# Reading the interface between a minibinder and a DPS protein

The target is a DPS protein, or possibly one domain of it, from Herelleviridae sp.

Target sequence: MHVHTGLSTEEEDKSAKLLNSLLADHFTLLLKTWQFHWNVVGDSFGSYHEAMLKLYEAEIERVDDVAERIRALGKRPLGSMDAMLTSTTILEFSMGEKVPEALKMWEIIRDDWDHVIQRIREIHGQIPEKDLATLNFLEDMIEAMEKEAWMNRSYTATSSQV

The starting binder is a helical miniprotein of 94 residues: SRRRELAARIAQRAYQLRQALQVLQEMGERDPEIREVLEEYGLYGDDVLAEYDVDEEDDELDEEALEARRRRVRAGYERLFEALRAIARIYKRR

Structure prediction before any mutation:
Amino acid sequence: MHVHTGLSTEEEDKSAKLLNSLLADHFTLLLKTWQFHWNVVGDSFGSYHEAMLKLYEAEIERVDDVAERIRALGKRPLGSMDAMLTSTTILEFSMGEKVPEALKMWEIIRDDWDHVIQRIREIHGQIPEKDLATLNFLEDMIEAMEKEAWMNRSYTATSSQV
Amino acid sequence: SRRRELAARIAQRAYQLRQALQVLQEMGERDPEIREVLEEYGLYGDDVLAEYDVDEEDDELDEEALEARRRRVRAGYERLFEALRAIARIYKRR
Repeated sequence: MHVHTGLSTEEEDKSAKLLNSLLADHFTLLLKTWQFHWNVVGDSFGSYHEAMLKLYEAEIERVDDVAERIRALGKRPLGSMDAMLTSTTILEFSMGEKVPEALKMWEIIRDDWDHVIQRIREIHGQIPEKDLATLNFLEDMIEAMEKEAWMNRSYTATSSQV
Repeated sequence: SRRRELAARIAQRAYQLRQALQVLQEMGERDPEIREVLEEYGLYGDDVLAEYDVDEEDDELDEEALEARRRRVRAGYERLFEALRAIARIYKRR
């Protein structure tokens, strides 16, 4: 499939490869956040359950956004699935027999968001400078995810119960 | 051994896949539009979870059986990925 981006094929390939690694990260993050949402059933589950729902919904959209950016470069988003199945850069999670408390889940989500934000910065530094659309795409994503990370911390730091 | 390590990772991935599919069953029960997407990709219904039930006790499978299991779990993840993209488009339209 020929796509007219104004980039060389080599530039398109490089951006798509980097975006496929990011796709694997977001897909894994989605699955982890889903597992937390599914398993957060403790006493304070109401607000935490809703907050985790919003996070995984944002991740569903981001997975599609990254896949669509890869397709806009004329490439297929299949390689990251292989990487996700055999090894990934993001830490895998298994719930095991004991479900952690909601605050522990939030600490893991906090650390994972920080990790993915750093990954996006690293990828951004490797995108060909002429691929302005991918650079802007990643910059917008960093801004959105940093806001989410800040708001997540605010949830854990907010009011005590009366 | 390396074969045991691969079998354990496949089992872990199958477990994660089954957990995601449970969430999708609940979403499909509540939302007919999402249900239709899941049915299109073969991801809705009681039999779906059983397809990916991988027993860790079988870590000494012969090579052919282990590879068949890996392919099945991979196919499940590929279906999940495409269904999630279709769901994302539903969310973006709403």

The site is a mostly helical surface. Target residues F27, L30, L31, W34, W38 and I60 form a hydrophobic patch, bordered by an acidic stripe of E57, E61, D64, D65 and E68. Nearby lie a stretch from M81 to L85 and a loop from E92 to M95. The binder meets this surface with helices 1 and 4.

None of these binders has been made or assayed, so every structure and binding effect is a prediction. Each design is built from, and compared with, the best so far, called the incumbent.

## 1. R13→E and A20→F

Checked in silico, R13→E with A20→F looks like a major downgrade. In the incumbent's helix 1, R13 hydrogen-bonds to the backbone of target M84, and A20 rests against target W34. The variant has no reliable placement, so its contacts are unknown. Glutamate cannot donate that hydrogen bond, and phenylalanine may crowd the tryptophan, but the two effects cannot be separated here.

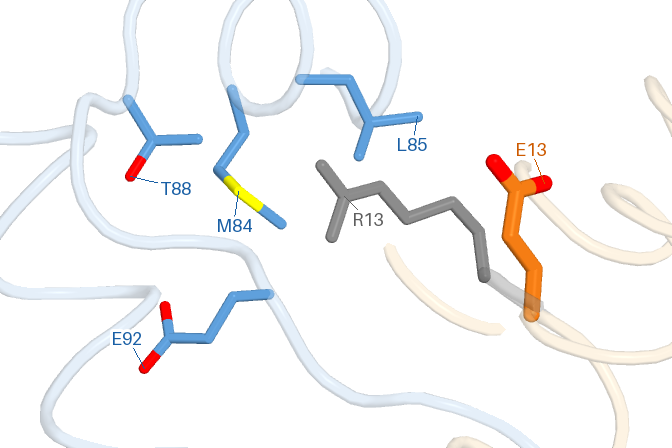
R13→E near target M84, L85, T88 and E92, with the old side chain gray, the new one orange and target residues blue. Here and below, any dashes link polar atoms that lie close in one sampled model; the discussion ignores those that don't recur across predictions.

## 2. Y15→Q

Y15→Q versus the incumbent: about equivalent in predicted binding. The tyrosine, in helix 1, only grazes target M95, and the glutamine makes no lasting contact. There appears to be little to lose here, and the incumbent stays.

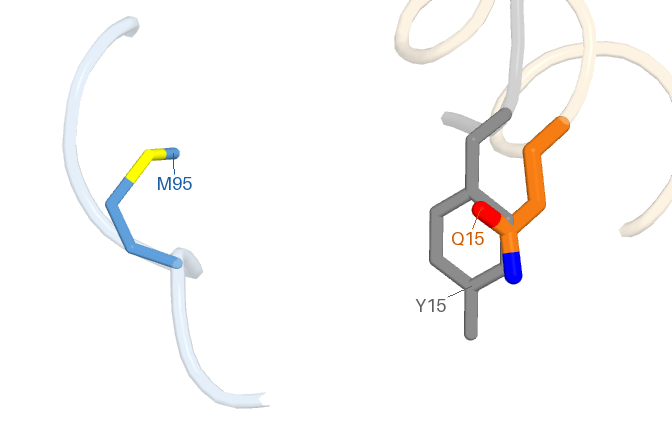
Y15→Q beside target M95.

## 3. L80→V and Y91→M

The model's output for L80→V with Y91→M is severely impaired binding. In the incumbent's helix 4, L80 lies against target F27 and W34, and Y91 against target E57 and I60. The variant cannot be positioned with confidence. The shorter, β-branched valine may underfill the aromatic patch and suit the helix less well, though the methionine could also contribute.

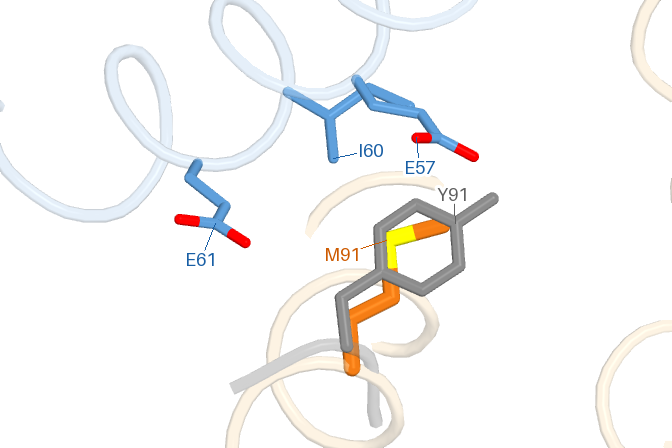
Y91→M with target E57, I60 and E61.

## 4. K92→E

Of the incumbent and the K92→E variant, the better predicted binder is the incumbent, by far. Binder K92, in helix 4, lies along target E61 and forms salt bridges with D64 and D65. With glutamate there, no dependable binding arrangement emerges. This lone replacement reverses a charge facing the acidic stripe, probably turning attraction into repulsion.

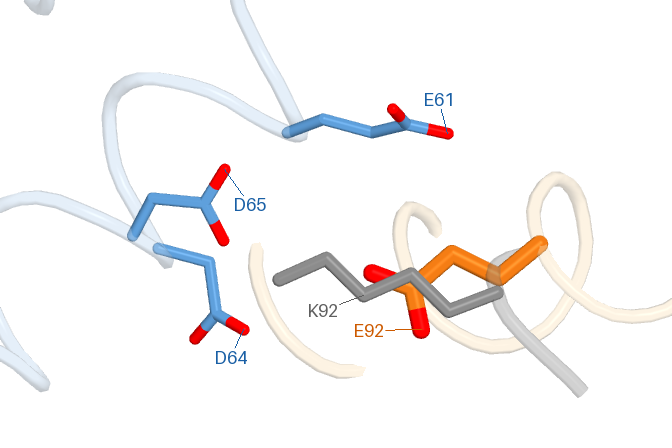
K92→E facing target E61, D64 and D65.

## 5. Q12→K and R85→E

Per the model, binding after Q12→K and R85→E moves sharply downward, leaving the complex uncertain. The incumbent's Q12, in helix 1, only brushes target E92 and S94. Its R85, in helix 4, forms salt bridges with target D64 and E68, although it is also near the positive R71. Another acid facing the stripe is a plausible cause, but the new lysine cannot be cleared.

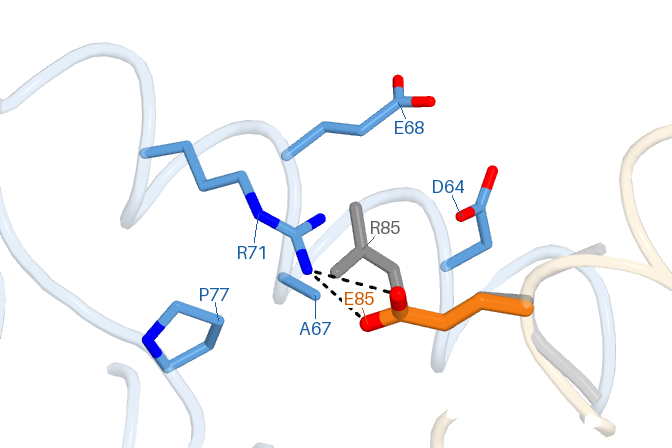
R85→E among target D64, A67, E68, R71 and P77.

## 6. Q16→R and Y91→R

In silico, Q16→R with Y91→R looks like a steep downgrade. Binder Q16, in helix 1, hydrogen-bonds to the backbone of target F93, while Y91 covers target E57 and I60. The model finds no convincing fit for the variant. Arginine might seem a good match for these acidic surroundings, but it could be too long at 16 or too polar over I60.

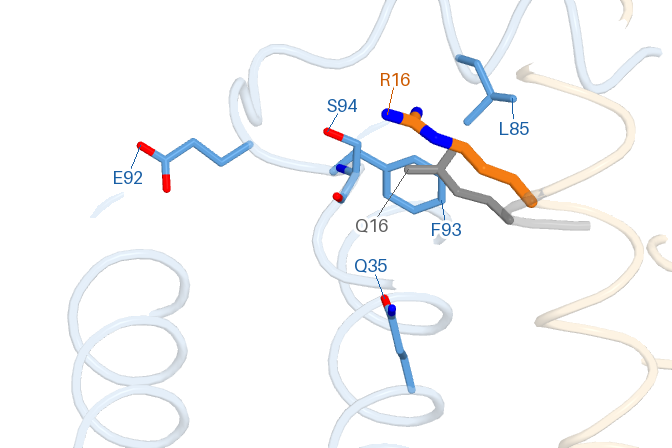
Q16→R near target Q35, L85, E92, F93 and S94.

## 7. Q16→N and A88→L

Q16→N with A88→L versus the incumbent: much weaker in the prediction, with no trustworthy placement. Asparagine keeps the amide of Q16 but may fall short of the target's F93 backbone. Binder A88, in helix 4, sits against target I60 and D64, where leucine may not fit. Either replacement could be responsible.

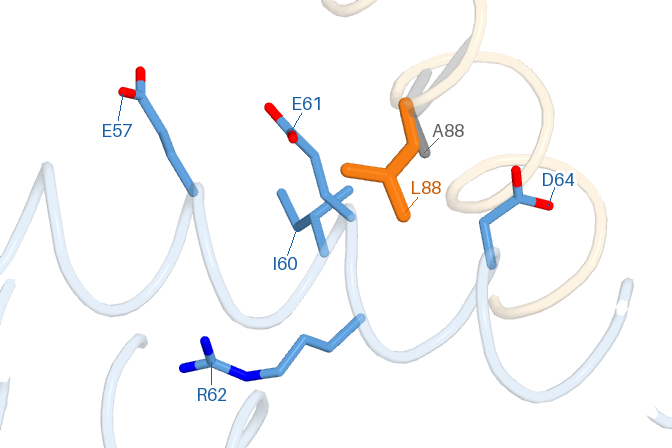
A88→L, with the variant overlaid on the earlier design's pose, near target E57, I60, E61, R62 and D64.

## 8. Q22→L

For Q22→L, the model reports greatly improved binding. Both side chains lie against target W38 from helix 1, but leucine offers the indole ring a wholly nonpolar surface and avoids covering a polar amide. That is the likeliest reason for the gain.

Other contacts shift too. Binder V23 reaches target Y56, Q12 hydrogen-bonds to the M95 backbone, and Q16 trades the F93 backbone for E92. Binder R13 and Y77 lose their contacts with target M84. This design becomes the incumbent.

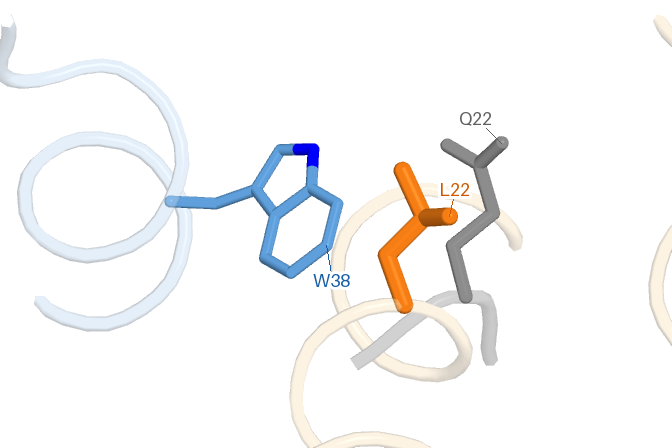
Q22→L against target W38.

## 9. Q19→N and Y77→F

Between the incumbent and the variant with Q19→N and Y77→F, the model strongly prefers the incumbent. In helix 1, Q19 rests against target Q35, which the shorter asparagine hardly reaches. In helix 4, F77 keeps the tyrosine's contacts with target F27 and M81 but loses L85. Binder Q12 also gives up hydrogen bonds to target E92 and the F93 backbone. A looser hold by helix 1 may matter, but neither replacement is isolated.

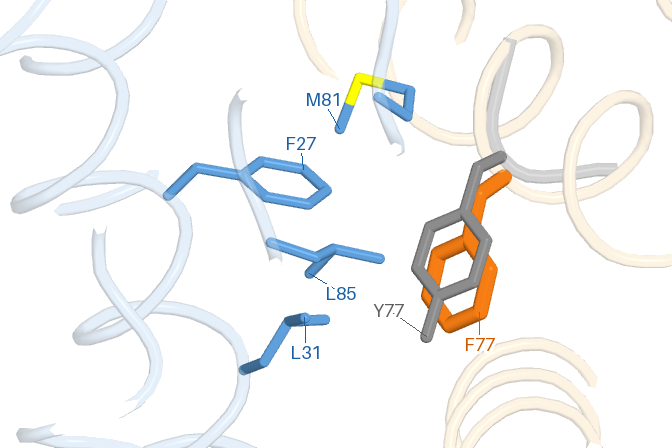
Y77→F beside target F27, L31, M81 and L85.

## 10. Y77→F and Y91→L

After Y77→F and Y91→L, modelled binding moves upward. Binder F77 keeps target F27 and M81 and exchanges L85 for L31, a nonpolar setting that suits a ring without a hydroxyl. L91 touches the same target residues as the tyrosine: E57, I60 and E61. Elsewhere, binder Q19 gains a hydrogen bond to target N39, while R85 loses its salt bridge with D64.

Both replacements carry forward in the new incumbent, and neither can claim the credit alone. F77 is evidently acceptable in this pairing, which casts suspicion on Q19→N in design 9.

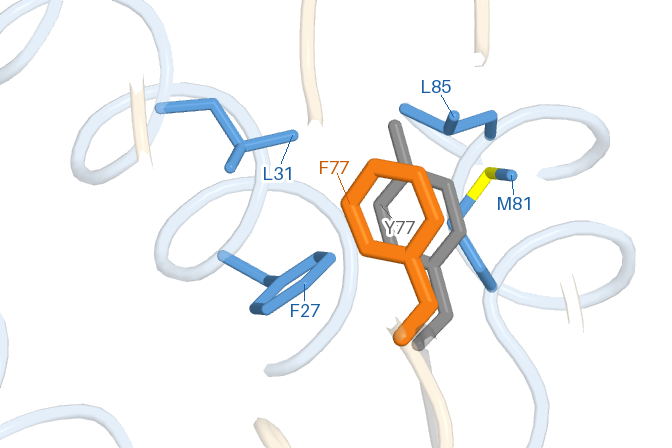
Y77→F with target F27, L31, M81 and L85.

## 11. R13→E and Q19→N

Checked computationally, R13→E with Q19→N looks like a downgrade. The incumbent's R13 now touches target L85 and forms a salt bridge with E92. Glutamate loses both and lies against target M81, close to the like-charged D82. N19 still touches target Q35 but lacks the hydrogen bond to N39. Either change could contribute.

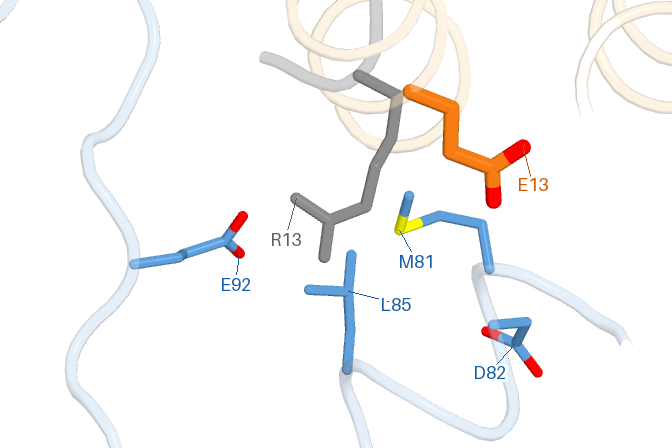
R13→E near target M81, D82, L85 and E92.

## 12. R13→E

R13→E alone versus the incumbent: weaker, as predicted by the model. Again the salt bridge with target E92 disappears and the glutamate lands near D82. Binder Q16 and Q19 also lose their hydrogen bonds to target E92 and N39. This replacement suffices for a setback like that of design 11, probably because an acid is poorly suited to a spot between two target acids.

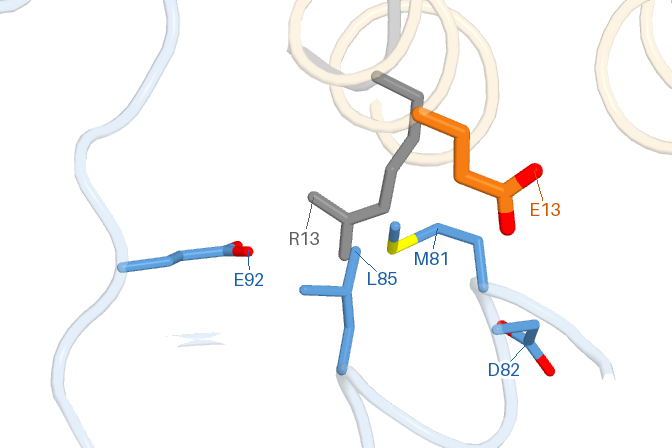
R13→E as a single replacement, with target M81, D82, L85 and E92.

## 13. R13→E and Q16→L

The model's output for R13→E with Q16→L is badly impaired binding, with no credible docking. Both of the incumbent's residues engage target E92, R13 by a salt bridge and Q16 by a hydrogen bond that leucine cannot make. The drop exceeds that of R13→E alone, suggesting that a polar side chain at 16 matters, at least in this background.

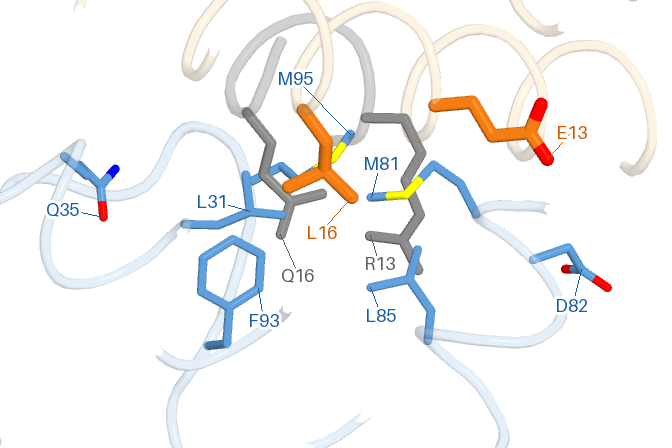
Q16→L and R13→E among target L31, Q35, M81, D82, L85, F93 and M95.

## 14. R13→E and Y41→E

Of the incumbent and the variant with R13→E and Y41→E, the incumbent is expected to bind better. Position 41, in helix 2, has no persistent target contact with either residue. E13 again loses the salt bridge to target E92 and sits near the charge of D82. It hydrogen-bonds to that residue's backbone, and binder R9 gains a salt bridge with D82, but these apparently do not compensate. The result resembles R13→E alone.

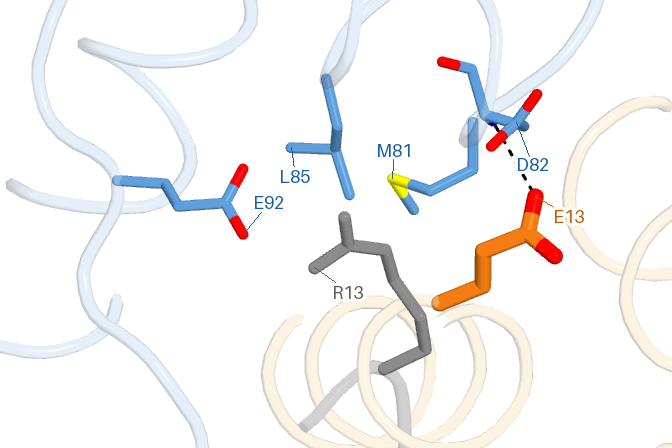
R13→E beside target M81, D82, L85 and E92.

## 15. R30→K and L91→E

Per the model, binding after R30→K and L91→E moves far downward, and the binder's position is unresolved. R30, in helix 1, only skims target L53, and lysine preserves its charge. L91→E is the likelier cause, though untested alone: it would put a carboxylate over target I60, between E57 and E61.

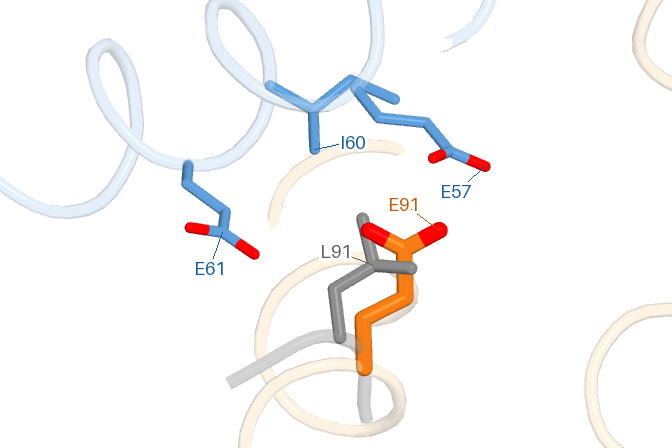
L91→E facing target E57, I60 and E61.

## What this target wants

The best design overall is design 10, which carries Q22→L, Y77→F and Y91→L and is predicted, with a confidently modelled interface, to bind far better than the start.

Final sequence: SRRRELAARIAQRAYQLRQALLVLQEMGERDPEIREVLEEYGLYGDDVLAEYDVDEEDDELDEEALEARRRRVRAGFERLFEALRAIARILKRR

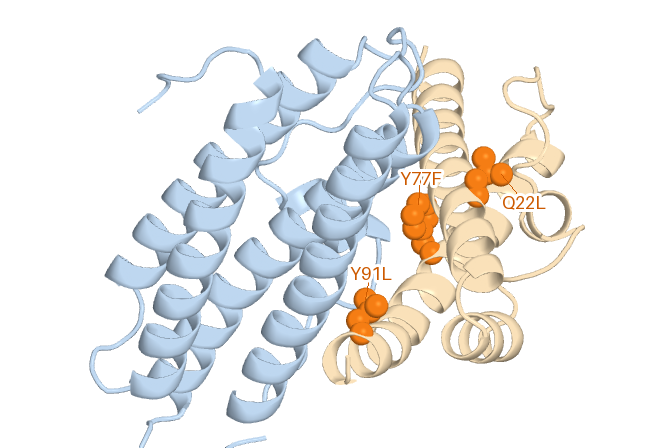
The final complex, with the target pale blue, the binder pale orange and side chains that differ from the start as orange spheres.

The predictions favor a nonpolar center. Leucine at binder position 22, against target W38, is the clearest gain. Binder A20, V23 and L24 cover target W34, while F77, L80, F81 and L84 gather around target F27. Binder L91 lies over target I60, though its benefit appears only together with F77.

Around that center, the model favors positive residues facing target acids: binder K92 toward D64, D65 and E68, and R13 toward E92. Glutamate at either binder position weakens predicted binding by itself. Glutamines at 12, 16 and 19 supply hydrogen bonds to the target's E92–M95 loop and N39, whereas position 15 tolerates a change to glutamine.

Weaker evidence, from paired replacements, argues against acids at 85 and 91, bulk at 20 and 88, shorter side chains at 19 and 80, and replacing Q16.